Engineer: The target is a DUF1971 domain-containing protein from Acetobacteraceae: MKPYRITSEFNEITLPAGLRQRHATKAGVWAVIRILEGTATLVYVDTGEVRHLTPCEPGLIKPEQTHYLKLSGLVRLKLEFYDSDPVHSL

The starting nanobody is: EVQLLESGGGEVQPGGSLRLSCAASGFTLGKDQMSWYRQAPGKQREWVSVIDSRGLADYAESVKGRFTISRDNAKNTLYLQMSSLRAEDTAVYYCVRASYPGGSYQGPPEVYWGQGTLVTVKP

Modelled complex:
Amino acid sequence: MKPYRITSEFNEITLPAGLRQRHATKAGVWAVIRILEGTATLVYVDTGEVRHLTPCEPGLIKPEQTHYLKLSGLVRLKLEFYDSDPVHSL
Amino acid sequence: EVQLLESGGGEVQPGGSLRLSCAASGFTLGKDQMSWYRQAPGKQREWVSVIDSRGLADYAESVKGRFTISRDNAKNTLYLQMSSLRAEDTAVYYCVRASYPGGSYQGPPEVYWGQGTLVTVKP
């Protein structure tokens, strides 16, 4: 399975501020947060679950799932968008 | 021709307040993502705060509740209001612009740094 869209790389300076705020994908849209260097913290608002993302530990966002990112230091990351469940691409 | 000129730094006692300013030229400040960074002697640069074109703001945990980022679009100026200052806030503070050519997050972002303004909080 391949994403239909991949963003540019972001770092701790260039990460859009909206991704640090509560937001969600549209219905039918999954997203995967890929860490290329460093780490980030992904918070799922509905459950309060916290995931610590690393290059080996990508973050999965389900359609309409409210979440936000927290950064604690240097990071490089990108986002991949899928129109079906990407569990086999993780 | 993009310029970011910080001012408002100085010496202050613990618990004091300062307001930093960043005068921007060569672009419209309110259309871009703007940040404050700081660098203490012997340490890596540290993100302090960000404000985007919609006015959404965020802060490093170490400054939440004490610092406020804002802007005045008529003056093309970014601000950082700092209160309850501590010795560990001593640093050179930098105004930082992130530009996204093409109007979306699909192109590589461009980053511009100011020259910095020194804030010293006396021990």

Every structure and outcome here is predicted, and none comes from measurement.

Does V to Q at position 50 of the binder, numbering each chain sequentially, strengthen its hold on the target?

Analyst: No, predicted binding gets weaker. In the parent, our best design so far, V50 in CDR2 rests against target A17. The mutant has no reliable pose, but a longer, polar side chain plausibly suits that methyl group less well.

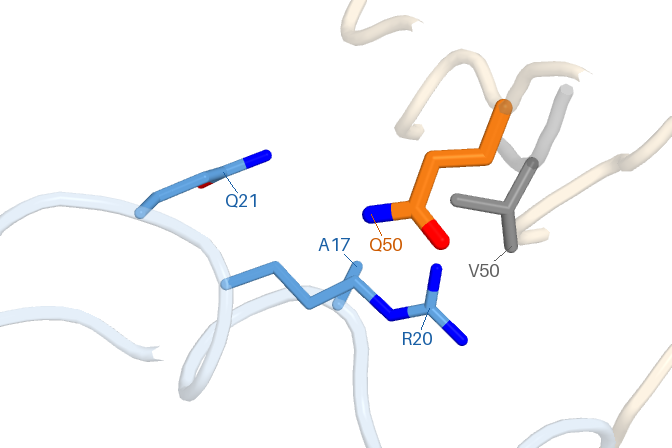
V to Q at position 50, with the old side chain gray, the new one orange, and target A17, R20 and Q21 blue. Here and below, any dashes link polar atoms that lie close in one sampled model; only those that persist from model to model count as bonds in the text.

Engineer: Do L to T at position 56 and Y to L at position 100 push affinity up or down?

Analyst: Down, by prediction. The parent's L56 in CDR2 touches target Q21, and its Y100 in CDR3 hydrogen-bonds to the backbone of target T14. Threonine is shorter and leucine lacks a hydroxyl, but the mutant's placement is uncertain and neither can be blamed alone.

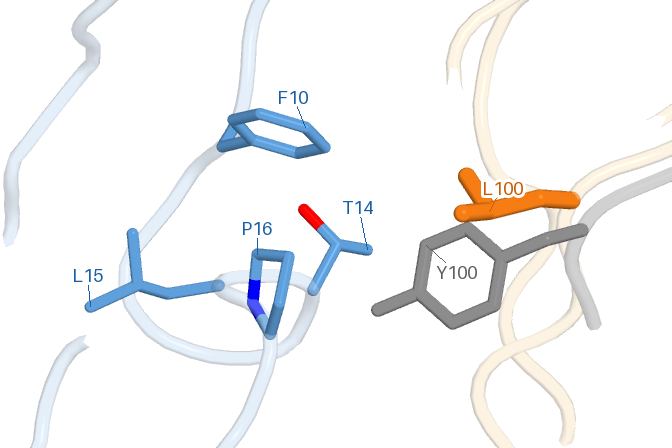
Y to L at position 100, with target F10, T14, L15 and P16.

Engineer: Does Q to M at position 33 make this a better binder?

Analyst: No, a worse one, as modelled. Q33 in CDR1 hydrogen-bonds to the target backbone at L15 and A17 and touches P16. No dependable pose emerges with methionine, which probably cannot replace the amide's bonding.

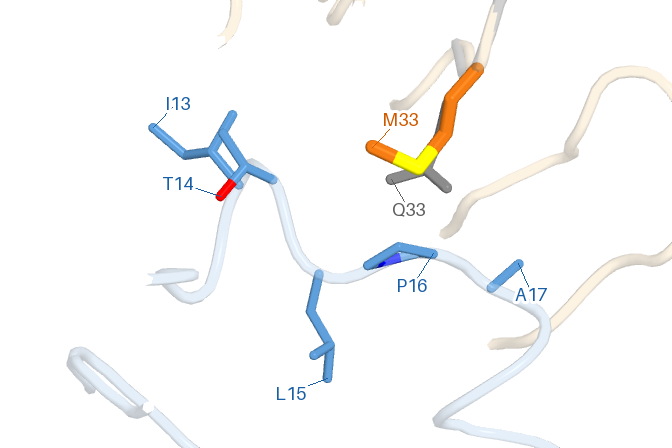
Q to M at position 33, with target I13 through A17.

Engineer: Rate Y to P at position 105 as positive, negative or null for affinity.

Analyst: Negative, the prediction says. Y105 in CDR3 lies against target F10 and P16. Proline removes the aromatic ring and constrains the backbone. Either could hurt, though the new contacts are unresolved.

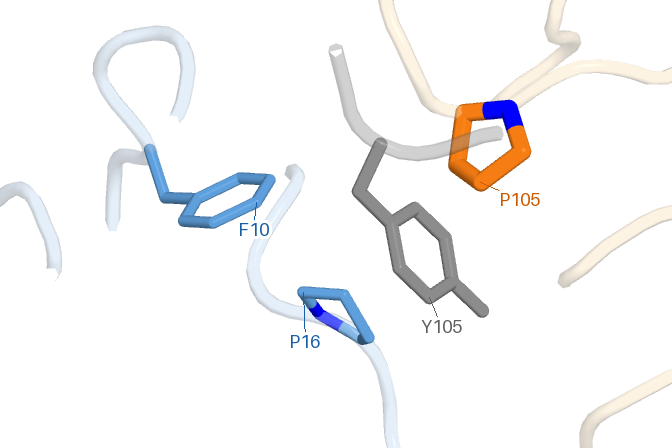
Y to P at position 105, with target F10 and P16.

Engineer: Do R to V at position 54 and Y to F at position 100 strengthen binding?

Analyst: No, computed binding weakens. R54 in CDR2 only grazes target G18, while phenylalanine at 100 lacks the hydroxyl that bonds to target T14. That loss is a reasonable suspect, but two substitutions and no trustworthy pose leave the cause open.

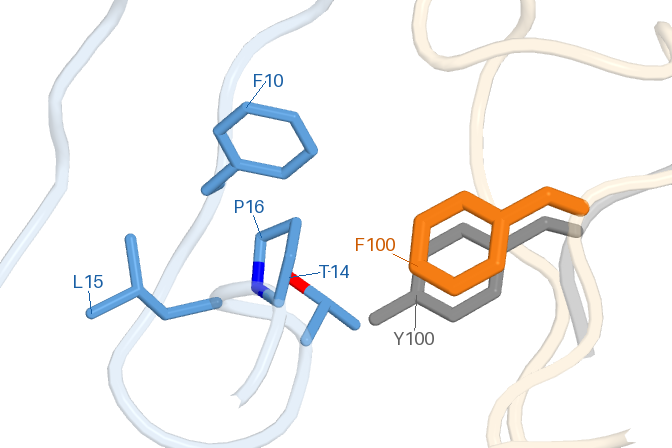
Y to F at position 100, with target F10, T14, L15 and P16.

Engineer: Which way does L to I at position 56 push affinity?

Analyst: Down, in the prediction, with no settled pose. Isoleucine is as hydrophobic as leucine but branches nearer the backbone, so the fit against target Q21 may depend on shape.

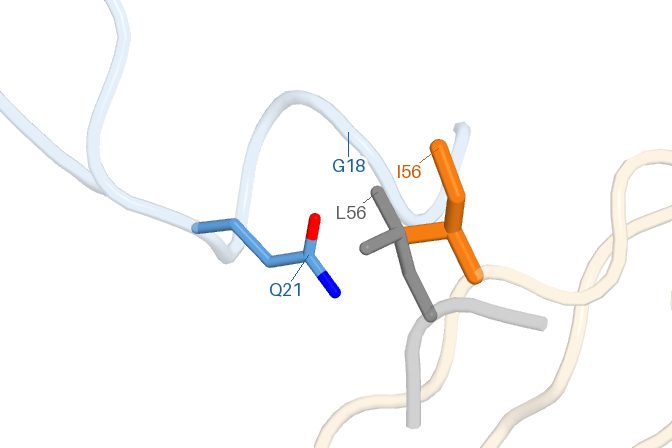
L to I at position 56, with target G18 and Q21.

Engineer: Do Y to P at position 105 and Q to L at position 106 make a better binder?

Analyst: No, a worse one is predicted. The parent's Y105 meets target F10 and P16, and its Q106 leans on target R5. The mutant cannot be placed reliably. Proline already hurts alone, and leucine does not rescue it.

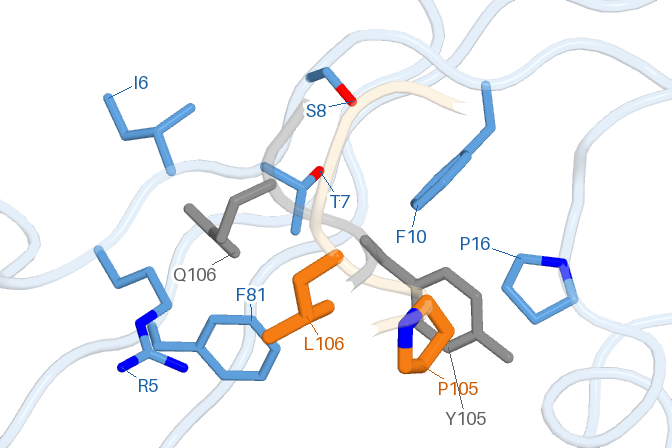
Y to P at position 105 and Q to L at position 106, with target R5 through S8, F10 and P16.

Engineer: How do you rate V to W at position 50 with A to T at position 57?

Analyst: Negative for predicted affinity. Binder V50 meets target A17, and the backbone of binder A57 hydrogen-bonds to target Q21. Tryptophan may be too bulky, but the mutant's geometry is unclear and threonine could contribute.

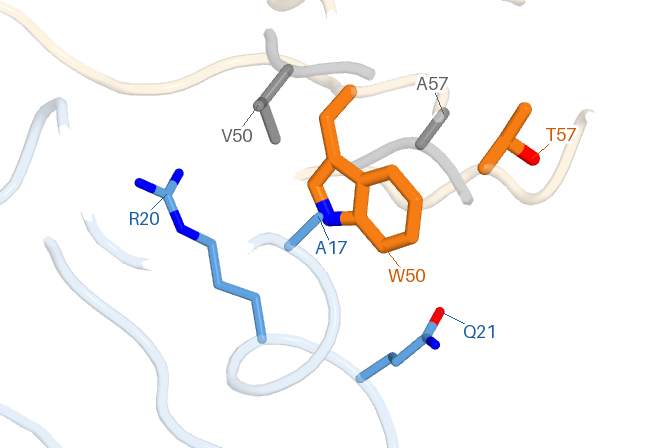
V to W at position 50 and A to T at position 57, with target A17, R20 and Q21.

Engineer: Does D to Y at position 58 tighten the binder's hold?

Analyst: No, it is expected to loosen. D58 in CDR2 just brushes target R20 and Q21. Trading a negative charge near arginine for a large ring may be unfavorable, though there is no firm pose to show it.

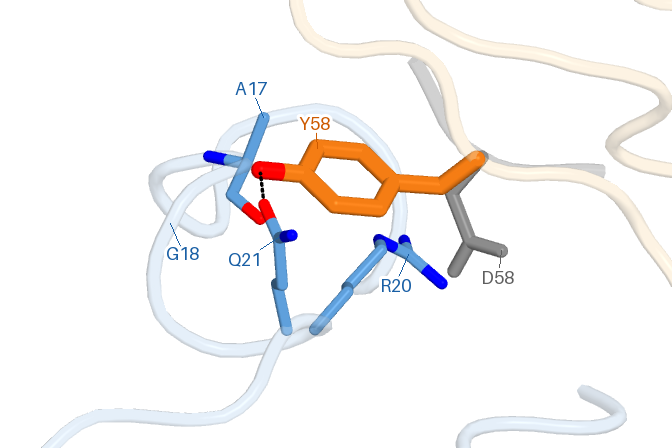
D to Y at position 58, with target A17, G18, R20 and Q21.

Engineer: Do Q to L at position 33 and Q to H at position 106 move affinity up or down?

Analyst: Down, as computed. Leucine cannot make the side-chain bonds from binder Q33 to the target backbone, echoing methionine. Histidine also changes the residue beside target R5, and the pose is uncertain, so their shares are unknown.

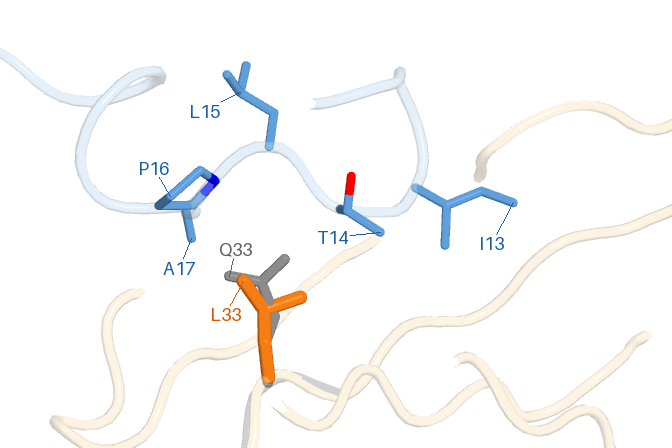
Q to L at position 33, laid onto the parent's pose, with target I13 through A17.

Engineer: Do A to M at position 98 and G to M at position 107 improve the binder?

Analyst: No, it is predicted to be worse, so the start remains the parent. In CDR3, A98 scarcely reaches target I13, and the G107 backbone hydrogen-bonds to target S8. Both substitutions add bulk, but without a convincing pose the contacts cannot explain the result.

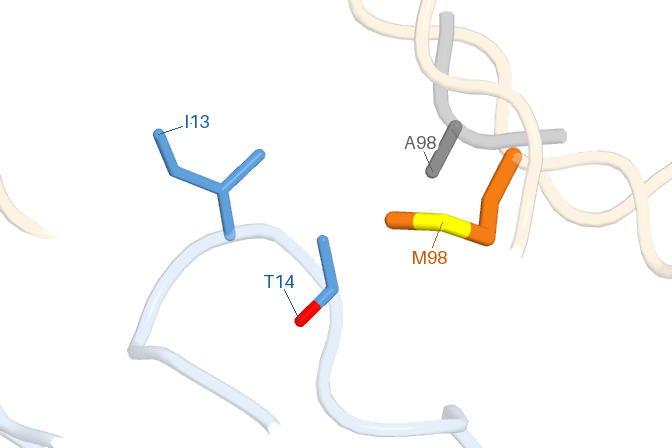
A to M at position 98, with target I13 and T14.

Engineer: Rate G to M at position 107 by itself.

Analyst: Positive for predicted affinity, and this mutant becomes the parent. M107 keeps the backbone bond to target S8, while binder P109 gains contact with target F10. Replacing flexible glycine may steady the loop. The result also points to methionine at 98 as the previous mutant's liability.

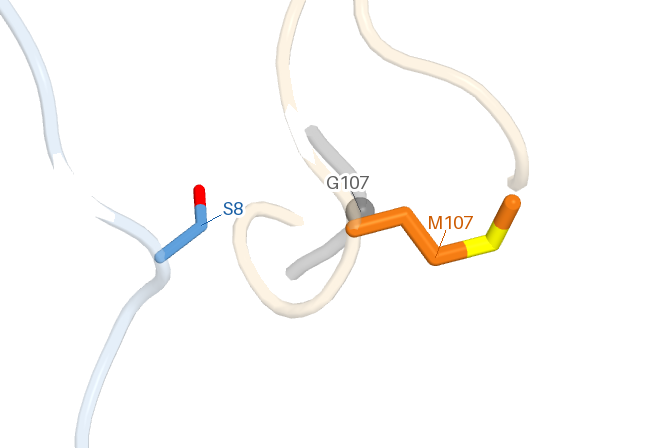
G to M at position 107, with target S8.

Engineer: Do A to I at position 57 and D to E at position 58 strengthen binding?

Analyst: Yes, modelled binding strengthens, and both join M107 in the parent. I57 retains the backbone bond to target Q21, and E58 settles against target R20 and Q21, which aspartate only skims. Glutamate's longer reach with the same charge may help, although neither substitution is tested alone.

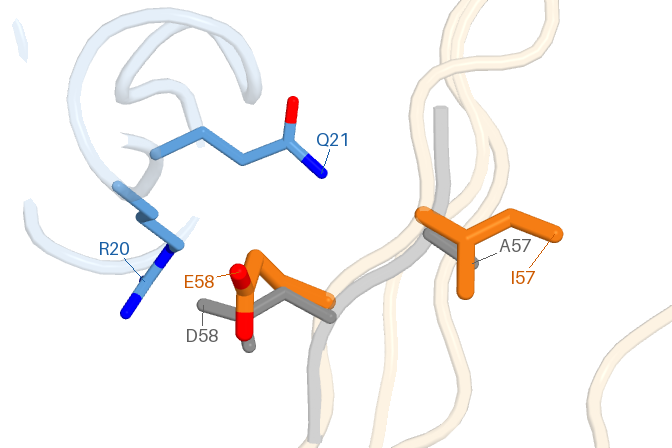
A to I at position 57 and D to E at position 58, with target R20 and Q21.

Engineer: Does Q to S at position 33 raise or lower affinity?

Analyst: It lowers predicted affinity sharply. The parent's Q33 bonds to the backbone of target L15 and A17 and lies against P16 and A17. The mutant has no clear pose. Serine is polar but probably too short, suggesting this position needs both reach and hydrogen bonding.

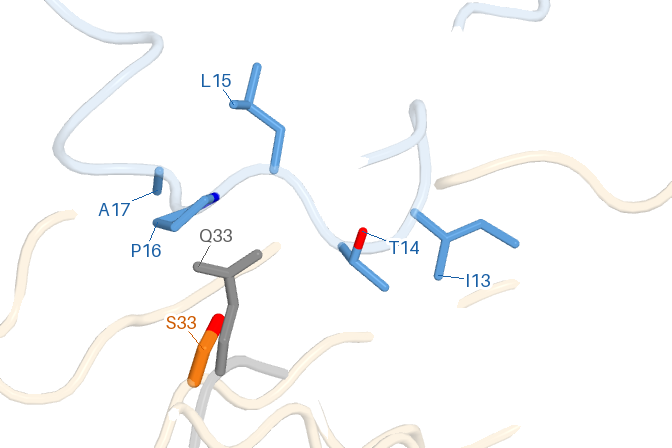
Q to S at position 33, with target I13 through A17.

Engineer: Does L to N at position 56 make a better binder?

Analyst: No, a far worse one, by prediction. Leucine covers target G18 and Q21, whereas asparagine hardly meets Q21. Binder E58 loses target R20, and binder Q106 loses hydrogen bonds to target R5 and the I6 backbone. New contacts from binder Y100 to target P16 and binder Y105 to target L19 do not compensate. Leucine's particular nonpolar shape seems to matter.

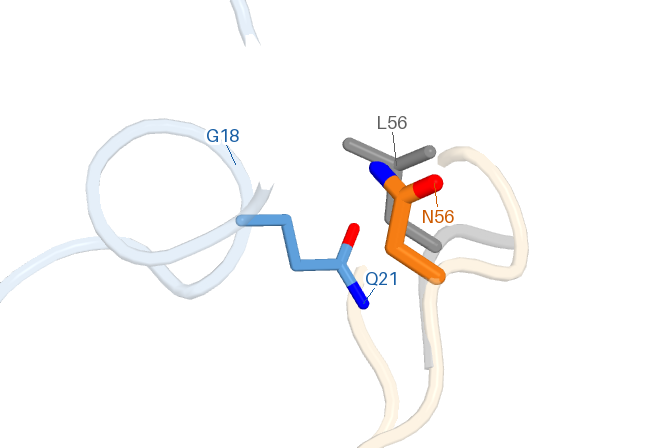
L to N at position 56, with target G18 and Q21.

Engineer: Is Y to A at position 105 positive, negative or null?

Analyst: Strongly negative for computed affinity. A105 keeps the backbone bonds to target S8 and the contact with T7, but loses F10 and P16. Binder Q106 also loses its bonds to target R5 and I6. Together with the proline result, this suggests the ring itself is important against that hydrophobic patch.

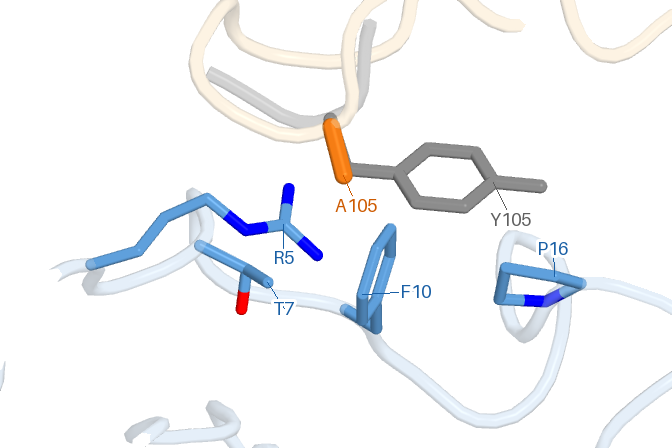
Y to A at position 105, with target R5, T7, F10 and P16.

Engineer: Does P to G at position 109 strengthen the hold?

Analyst: No, predicted binding gets much weaker. P109 in CDR3 sits against target F10 and T14, while glycine makes no lasting contact. Binder P108 picks up target T14, but binder Q106 loses its bonds to target R5 and I6. Proline probably supplies both nonpolar surface and loop stiffness.

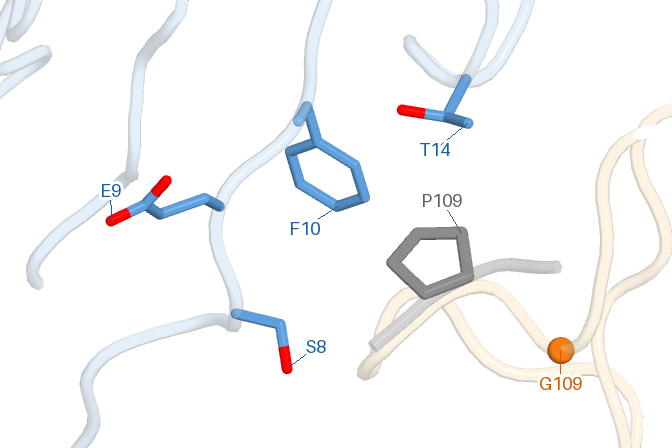
P to G at position 109, with target S8, E9, F10 and T14.

Engineer: Does A to V at position 98 push affinity up or down?

Analyst: Up, as modelled, and the substitution is kept. Where alanine only grazes target I13, valine rests on target T14. Binder Y100 gains target P16 and binder Y105 gains target L19, although binder Q33 gives up its bond to target L15 and its packing against P16 and A17. Valine may fill a space too small for methionine.

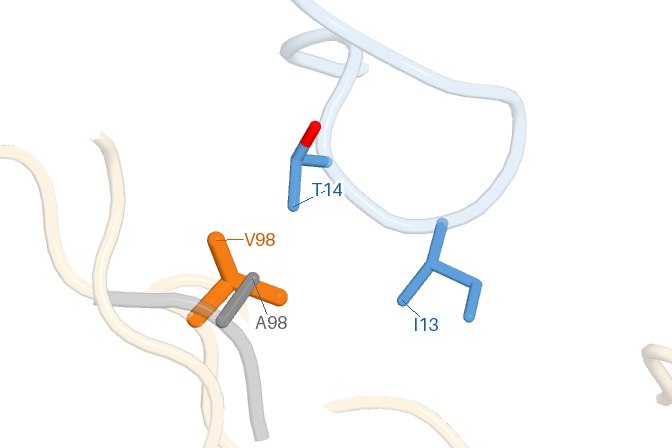
A to V at position 98, with target I13 and T14.

Engineer: Which design is best overall?

Analyst: The one carrying I57, E58, V98 and M107, which has a confidently modelled interface and is predicted to bind far better than the start: EVQLLESGGGEVQPGGSLRLSCAASGFTLGKDQMSWYRQAPGKQREWVSVIDSRGLIEYAESVKGRFTISRDNAKNTLYLQMSSLRAEDTAVYYCVRVSYPGGSYQMPPEVYWGQGTLVTVKP

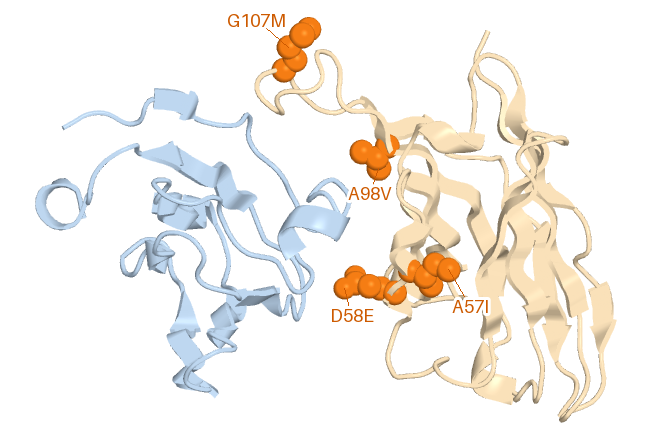
The final complex, with the target pale blue, the binder pale orange and the side chains that differ from the start as orange spheres.

Engineer: What does this target want from a binder?

Analyst: The predictions favor rings against target F10, T14 and P16, supplied by binder Y105, P109 and Y100, though Y100 is only changed in pairs. They also favor compact valine at 98, and methionine over glycine at 107, where the backbone bonds to target S8. Binder Y37, V111 and W113 cover target I13 but are untested.

Along target A17 to Q21, they favor a long amide at binder position 33, small nonpolar valine at 50, leucine at 56, and isoleucine at 57 paired with glutamate at 58.

They argue against removing the rings at 105 and 109, shortening Q33 or making it nonpolar, reshaping L56, and placing glutamine at 50, tyrosine at 58 or methionine at 98.